Q: What is the target?

A: It is a transcriptional regulator from Ornithobacterium rhinotracheale, or possibly one domain of it. The binder is an antibody Fv. Structures and changes in binding all come from a computer model's assessment of predicted interfaces, not from measurement.

Q: The target sequence is: MKTITKQKSKFKVGERVLISPEVTHKENWIEGVVIDVEDNPFVGFVISAETKDENIYFEKEYLFKKINE

The starting antibody is: VH: QVQLLESGAVLARPGTSVKISCKASGFTSTKDVMHWVKQRPGQGLEWIGGNAPETGETMYDPKFQGRVTITADTSTSTVFMELSSLRSEDTAVYYCARLLRPNKLYWGQGTLVTVSS VL: DIQMTQSPSSLSASVGDRVTITCKASQDIGVLLSWYQQKPEKAPKSLIYYADWLADGVPSRFSGSGSGTDYTLTISSLQPEDFATYYCLQLYSKLLTFGGGTKVEIK

In silico complex, binder last:
Amino acid sequence: MKTITKQKSKFKVGERVLISPEVTHKENWIEGVVIDVEDNPFVGFVISAETKDENIYFEKEYLFKKINE
Amino acid sequence: QVQLLESGAVLARPGTSVKISCKASGFTSTKDVMHWVKQRPGQGLEWIGGNAPETGETMYDPKFQGRVTITADTSTSTVFMELSSLRSEDTAVYYCARLLRPNKLYWGQGTLVTVSS
Amino acid sequence: DIQMTQSPSSLSASVGDRVTITCKASQDIGVLLSWYQQKPEKAPKSLIYYADWLADGVPSRFSGSGSGTDYTLTISSLQPEDFATYYCLQLYSKLLTFGGGTKVEIK
Repeated sequence: MKTITKQKSKFKVGERVLISPEVTHKENWIEGVVIDVEDNPFVGFVISAETKDENIYFEKEYLFKKINE
Repeated sequence: QVQLLESGAVLARPGTSVKISCKASGFTSTKDVMHWVKQRPGQGLEWIGGNAPETGETMYDPKFQGRVTITADTSTSTVFMELSSLRSEDTAVYYCARLLRPNKLYWGQGTLVTVSS
Repeated sequence: DIQMTQSPSSLSASVGDRVTITCKASQDIGVLLSWYQQKPEKAPKSLIYYADWLADGVPSRFSGSGSGTDYTLTISSLQPEDFATYYCLQLYSKLLTFGGGTKVEIK
């Protein structure tokens, strides 16, 4: 019988990330800090990230990327 | 703007209890965690514990567990800290601090507690 | 518990000097580290959030850097009003931990 390994998010709380223009409605990807990672049973991982202008974006994992790509 | 107003200075005898308060005004949220921080004269900042109003969860540094009780009254936006079995080393300024998501602390003015025989 | 080791515990410097203060965390805390300034008989004042985000109203001579376990606060040109004690704070854990503090004396 095979053991199913739980998936982990590729992001961690306290990590710097880039946030998609699709979310922020800005021209480019912008930097944020991950403040929460939720394993949602319906949509998968949901990332909360704060930007320097004090906005918080709460979106699906694919809308974020690593600073170093 | 967040403002925190702490209760007045206290002079207490060893072995008694003190209860001090911290009233928040301005931008308030159930997601804000309220913290208490101790500073003895000439010493550094020492975290005592915190209360998360959204969940009702209270956390304490193990050094204070059993002697400190942090409570909140959400109807008045006030957090309390009670310290029992007072000793001379409890003489300190006690700060309340409001942790706004995302990770901004706003400090009260401090409450001096003096424990003397 | 996350331990925060701050150094030096004190330093003396002249107006105009570059001052560097460090904090080291006992585990990876990402950028969830803040810096505070405290003057005698005053409450602490926020300087830096998230390791390198300058708080509102803080002069640009203050800067922060670091990620993971090692963090630095820099004052590029020390001013007379910068005489104070500086603290780092980790906000990764619900159990908050301050560094031991750095007293900056101006000579």

Where does it sit?

A: It covers mostly β-strand surface, where hydrophobic Val13, Val33 and Ile35 lie among charged Arg16, Glu50 and Glu54. Antibody residues carry H: or L: for the heavy or light chain, numbered sequentially along each. Unprefixed residues are the target's.

Q: The first trial puts isoleucine in place of L:Val31 and arginine in place of L:Tyr92. The valine, in CDR-L1, makes a backbone hydrogen bond with Gly14 and rests against Arg16 and Val33, while the CDR-L3 tyrosine grazes Val13. What happens?

A: Computed binding goes down sharply, and no reliable pose emerges. Isoleucine may crowd a snug site, but the arginine could also be responsible.

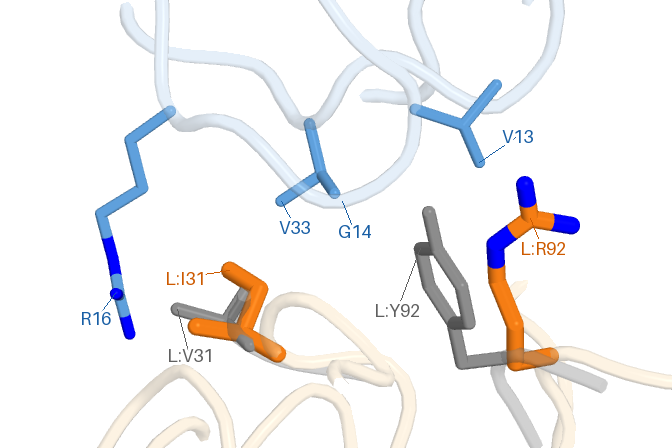
Isoleucine at L:31 and arginine at L:92 near Val13, Gly14, Arg16 and Val33, with old side chains gray, new ones orange and target residues blue. Throughout, dashed lines are the polar contacts of just the one model drawn; the text goes by what most predictions agree on, which may be fewer bonds.

Q: What about glycine in place of both H:Arg101, which brushes Ile35 from CDR-H3, and L:Asp52, which forms a salt bridge with Arg16 from CDR-L2?

A: The modelled interaction gets much weaker, with no dependable placement. Glycines may loosen the loops, though the two effects cannot be separated.

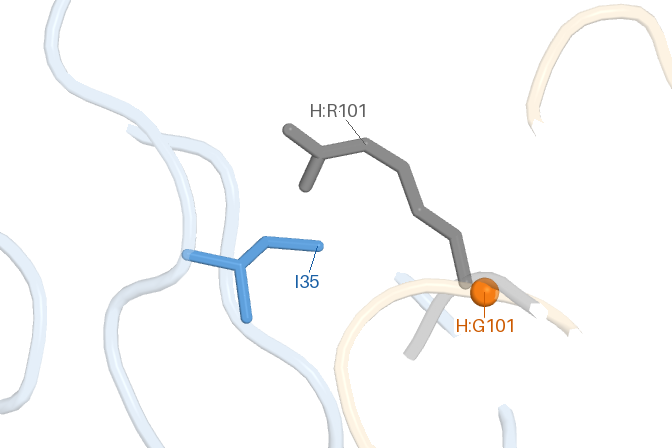
Glycine in place of H:Arg101, with Ile35.

Q: Take tyrosine in place of H:Arg101, leucine in place of L:Gly30, histidine in place of L:Tyr50 and threonine in place of L:Tyr92. L:Tyr50 lies against Val33 and hydrogen-bonds to Glu50 and, through its backbone, Arg16. The others lightly touch Ile35, Gly14 and Val13, respectively.

A: Predicted affinity is far lower, and the pose is uncertain. Losing the well-connected L:Tyr50 is a plausible cause, but it is not tested alone.

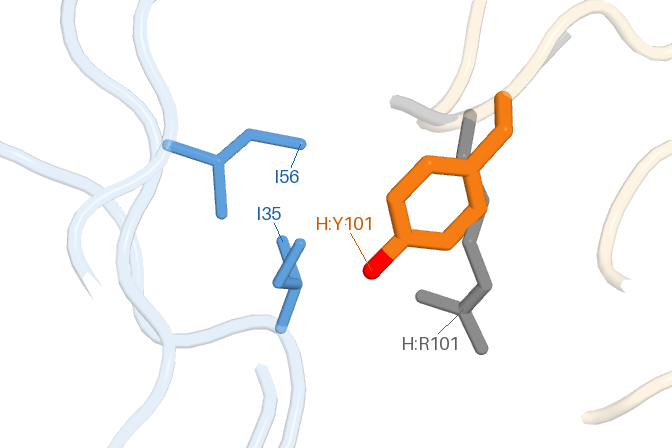
Tyrosine in place of H:Arg101, overlaid on the earlier pose beside Ile35 and Ile56.

Q: And isoleucine in place of H:Val33, a CDR-H1 residue with no lasting target contact?

A: Computed binding is essentially unchanged. Isoleucine also stays clear of the target, which probably explains it. The starting antibody remains the best design so far.

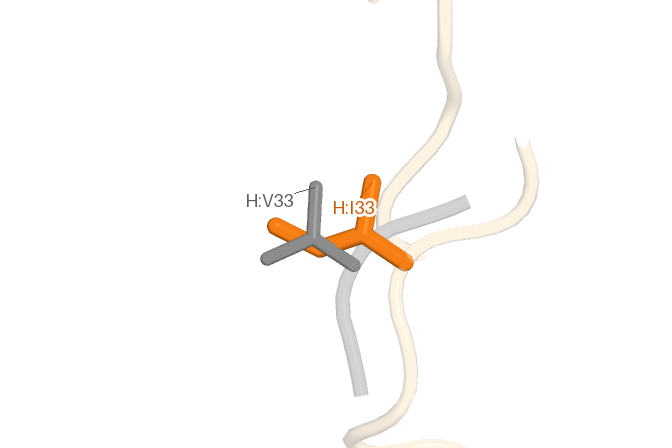
Isoleucine in place of H:Val33, with no target residue close enough to show.

Q: How does leucine fare in place of H:Pro102, which leans on Glu50 from CDR-H3?

A: The modelled interaction gets stronger, making this the best design so far. Leucine settles against Ile35 instead, and a hydrophobic partner likely suits it better than the glutamate suited proline.

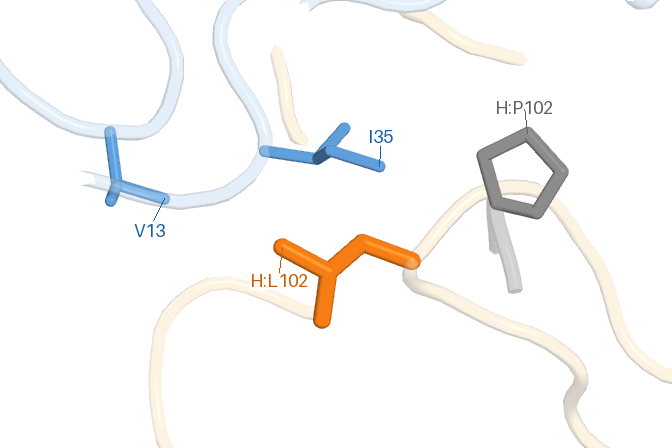
Leucine in place of H:Pro102 near Val13 and Ile35, with the old binder overlaid on the new pose.

Q: Now isoleucine goes in place of H:Val33 and H:Glu57, valine in place of H:Leu100, and threonine in place of L:Gly30. Only the glycine reaches the target, skimming Gly14.

A: The combination is computed to be unfavorable and is dropped. Threonine touches Lys12 and Gly14 and hydrogen-bonds to the Gly14 backbone, H:Arg101 gains contact with Glu50, and the new heavy-chain residues stay detached. These added contacts do not explain the decline.

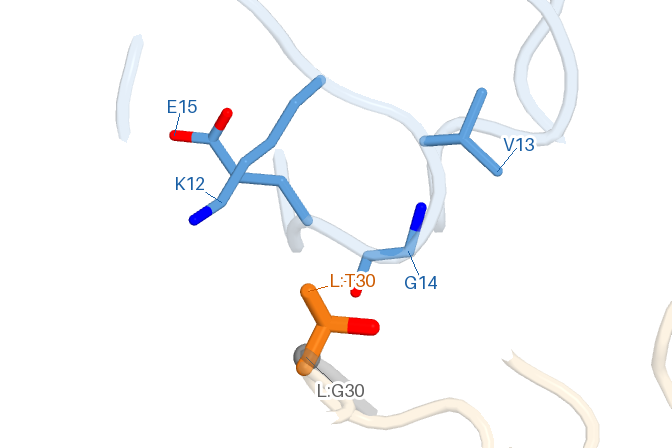
Threonine in place of L:Gly30, with Lys12, Val13, Gly14 and Glu15.

Q: What of arginine in place of H:Leu102, currently against Ile35, with lysine in place of L:Ala55, which has no steady contact?

A: Predicted affinity is higher, and both are carried forward. Arginine lies along Val13 and Ile35 and hydrogen-bonds to the Ile35 backbone, so it may offer hydrophobic packing and a polar tip at once. The CDR-L2 lysine makes no steady contact, but its share is unknown.

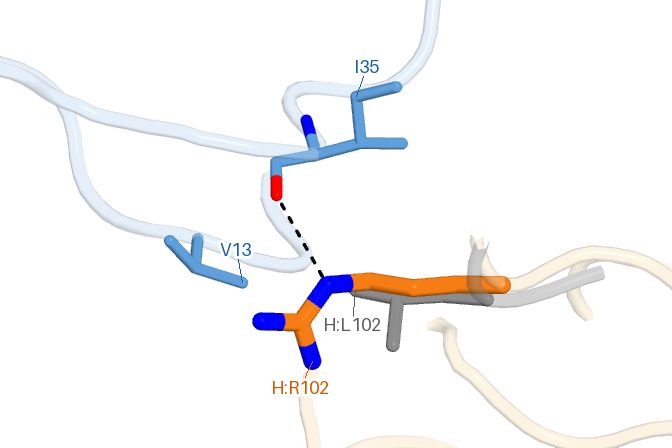
Arginine in place of H:Leu102, with Val13 and Ile35.

Q: Another trial has aspartate in place of H:Thr55, serine in place of H:Arg101, histidine in place of H:Asn103 and isoleucine in place of H:Lys104. By now H:Arg101 pairs with Glu50 and touches Ile56, H:Asn103 hydrogen-bonds to Glu50, and H:Lys104 grazes Glu54. The threonine is out of contact.

A: Computed binding goes up, and the whole set joins the best design so far. Serine touches Ile35, and both it and histidine hydrogen-bond to Glu50. The aspartate and isoleucine have no steady partner. H:Leu100 gains contact with Glu54, while H:Arg102 leaves Val13. CDR-H3 may fit better with compact donors around Glu50, though no single substitution can be credited.

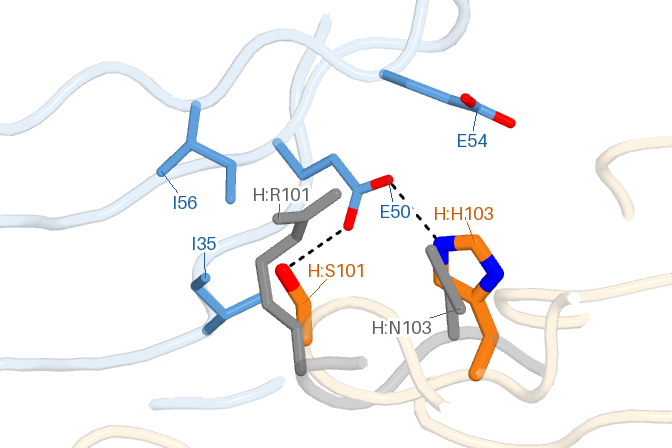
Serine at H:101 and histidine at H:103, with Ile35, Glu50, Glu54 and Ile56.

Q: Consider aspartate in place of L:Tyr49, a framework residue just reaching Lys52, and glycine in place of L:Leu91, which makes no stable contact.

A: The pair is computed to be favorable and is kept. Glycine makes no steady contact, and aspartate sits near Glu54, where like charges should repel. However, L:Lys55 now forms a salt bridge with Glu54. Removing the bulky tyrosine may allow that pairing, which could outweigh the repulsion.

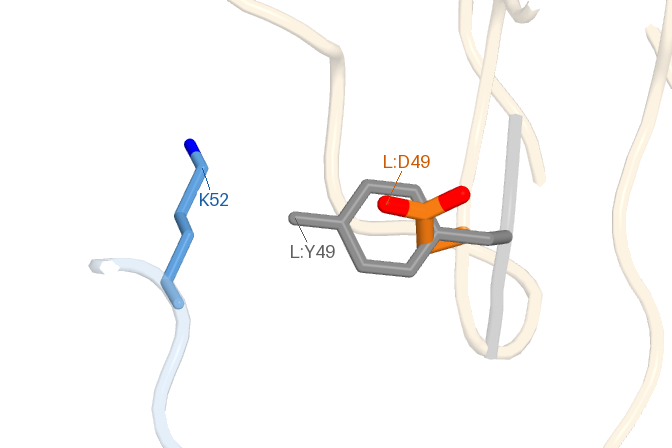
Aspartate in place of L:Tyr49, with Lys52.

Q: L:Leu32, in CDR-L1, rests on Gly14. What does tyrosine do in its place?

A: Predicted affinity is much lower, and the model finds no convincing pose. The ring is probably too large for a spot so close to the target's backbone.

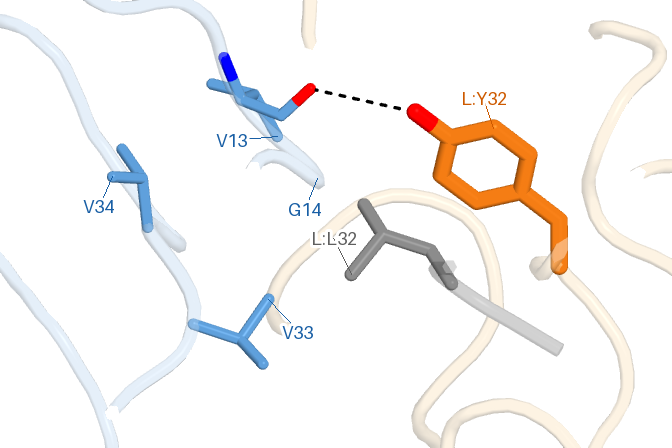
Tyrosine in place of L:Leu32, with Val13, Gly14, Val33 and Val34.

Q: Suppose proline goes in place of H:Arg102, which packs and hydrogen-bonds at Ile35, and glutamine in place of L:Asp52, the partner of Arg16.

A: Computed binding goes down steeply, leaving no trustworthy pose. Proline cannot donate the hydrogen bond and glutamine lacks the charge, so the losses may add up.

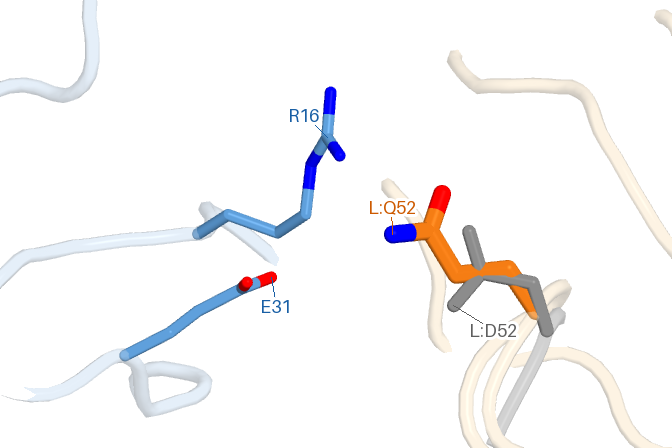
Glutamine in place of L:Asp52, with Arg16 and Glu31.

Q: And asparagine in place of L:Asp28 with glycine in place of L:Asp52? These aspartates form salt bridges with Lys12 and Arg16, respectively.

A: Predicted affinity stays about level, and the best design so far stands. Asparagine loses Lys12, glycine only brushes Arg16, and L:Trp53 gains contact with Glu31. The bridges seem dispensable here, perhaps because the new packing compensates. Losing L:Asp52 therefore need not explain the earlier declines.

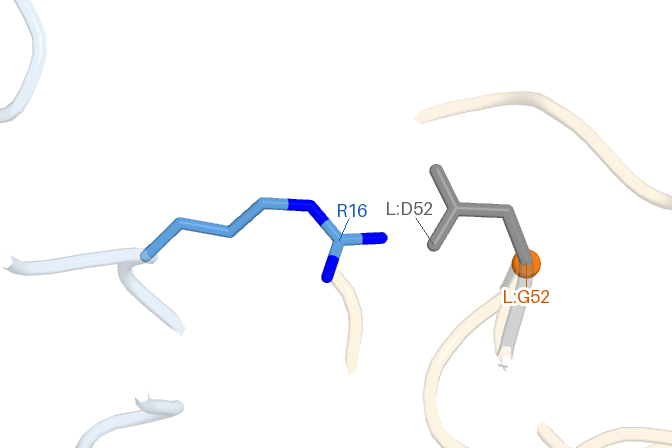
Glycine in place of L:Asp52, with Arg16.

Q: What follows from isoleucine in place of H:Leu100, tyrosine in place of H:Arg102, serine in place of H:Ile104 and glycine in place of L:Ser93? The leucine lies against Glu50 and Glu54, the arginine holds Ile35, and the others have no steady contact.

A: The modelled interaction gets far weaker. Tyrosine covers Val13 and Ile35 without the backbone hydrogen bond, and the other new residues make no lasting contact. H:Ser101 loses Ile35 and Glu50, suggesting that CDR-H3 shifts out of position. L:Asp49 no longer sits near Glu54, but any relief appears insufficient.

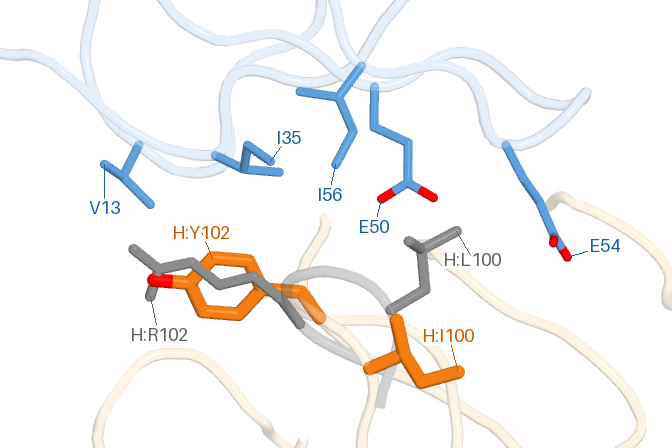
Tyrosine at H:102 and isoleucine at H:100, with Val13, Ile35, Glu50, Glu54 and Ile56.

Q: How about aspartate in place of L:Ile29, which is only marginally in touch with Gly14?

A: It is computed to be strongly unfavorable. Aspartate makes no steady contact, and L:Trp53 loses its packing on Gly32. Isoleucine may support CDR-L1 from within, a job that a charged side chain does poorly.

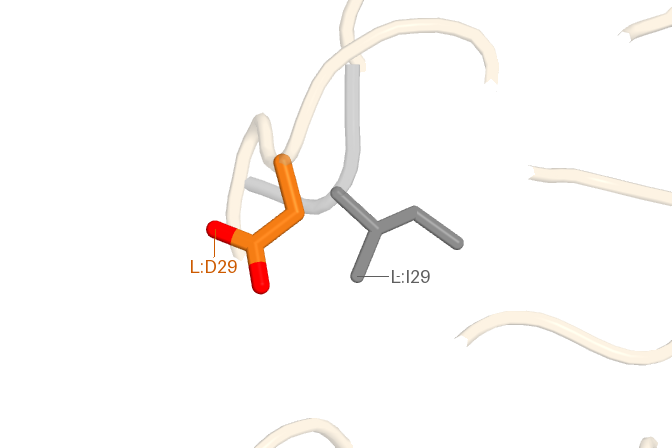
Aspartate in place of L:Ile29, with no target residue close enough to show.

Q: Try valine in place of H:Arg102, glutamine in place of L:Val31, and tyrosine in place of both L:Leu32 and L:Asp52. The arginine holds Ile35, the valine meets Gly14, Arg16 and Val33, the leucine rests on Gly14, and the aspartate pairs with Arg16.

A: Computed binding goes down a long way, with no settled pose. Tyrosine at L:32 has a similar effect alone and could be enough to account for it.

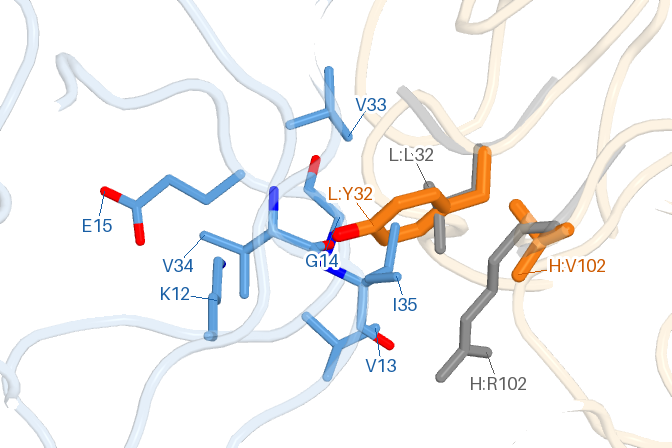
Tyrosine at L:32 and valine at H:102, overlaid on the earlier pose near Val13, Gly14, Val33 and Ile35.

Q: What about isoleucine in place of H:Ser101, aspartate in place of L:Gly30, tryptophan in place of L:Tyr50 and tyrosine in place of L:Asp52? The serine and L:Tyr50 hydrogen-bond to Glu50 and touch Ile35 and Val33, respectively. The glycine skims Gly14, and L:Tyr50 and L:Asp52 both engage Arg16.

A: Predicted affinity is far lower, and the complex cannot be placed reliably. Every new side chain is larger and the hydroxyls serving Glu50 are gone, so crowding and lost hydrogen bonds may both contribute.

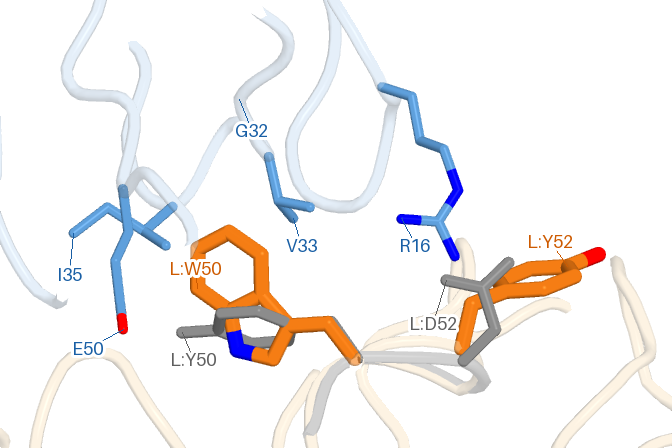
Tryptophan at L:50 and tyrosine at L:52, overlaid on the earlier pose near Arg16, Val33 and Glu50.

Q: And alanine alone in place of L:Val31, with its backbone bond to Gly14 and packing on Arg16 and Val33?

A: The modelled interaction gets much weaker, although alanine keeps those contacts. It probably fills the space less well. H:Glu54 also comes near the target's Asp36, which may add repulsion.

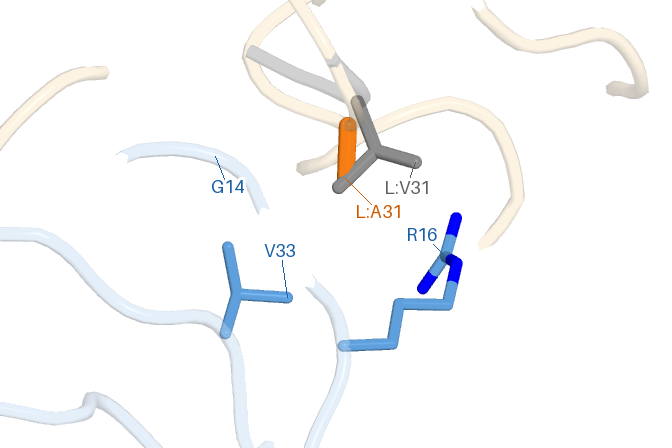
Alanine in place of L:Val31, with Gly14, Arg16 and Val33.

Q: Take serine in place of that same L:Val31, plus phenylalanine in place of H:Leu105, which rests against Glu54.

A: This is computed to be highly unfavorable. Phenylalanine still meets Glu54, and serine keeps the valine's contacts while adding a hydrogen bond to Arg16. As with alanine, lost hydrophobic bulk may be the cost, though phenylalanine could contribute.

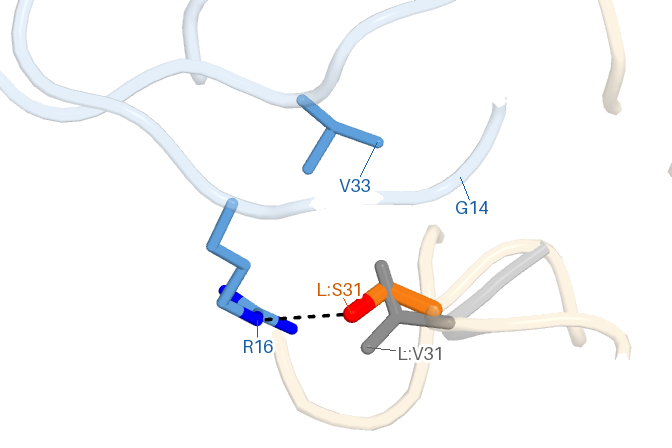
Serine in place of L:Val31, with Gly14, Arg16 and Val33.

Q: Which design is best overall?

A: The one from the ninth trial, with a confidently modelled interface and much higher predicted affinity than the start. It carries H:Asp55, H:Ser101, H:Arg102, H:His103, H:Ile104, L:Asp49, L:Lys55 and L:Gly91.

Its sequence is: VH: QVQLLESGAVLARPGTSVKISCKASGFTSTKDVMHWVKQRPGQGLEWIGGNAPEDGETMYDPKFQGRVTITADTSTSTVFMELSSLRSEDTAVYYCARLLSRHILYWGQGTLVTVSS VL: DIQMTQSPSSLSASVGDRVTITCKASQDIGVLLSWYQQKPEKAPKSLIDYADWLKDGVPSRFSGSGSGTDYTLTISSLQPEDFATYYCLQGYSKLLTFGGGTKVEIK

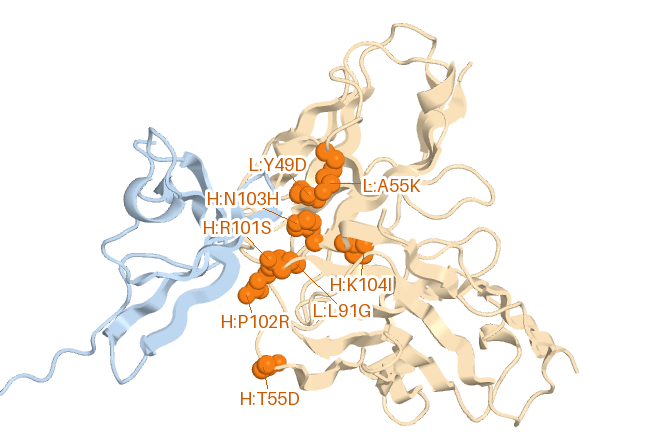
The final complex, with the target pale blue, the binder pale orange and side chains that differ from the start as orange spheres.

Q: What does this target want from a binder?

A: The predictions favor a close hydrophobic fit around Gly14 and Val33, with valine at L:31, leucine at L:32 and isoleucine at L:29. L:Tyr50 and L:Trp53 supply aromatic packing on Val33 throughout the improving designs. At H:102, the preference is for a long side chain that packs on Ile35, ideally also hydrogen-bonding to its backbone. Glu50 appears to suit donors such as H:Ser101 and H:His103, while Glu54 takes packing from H:Leu100 and H:Leu105 and a positive partner in L:Lys55.

The salt bridges to Lys12 and Arg16 look more negotiable. The predictions argue against resizing L:Val31, a bulky ring at L:32, a negative charge at L:29, and adding contacts on the assumption that more must be better.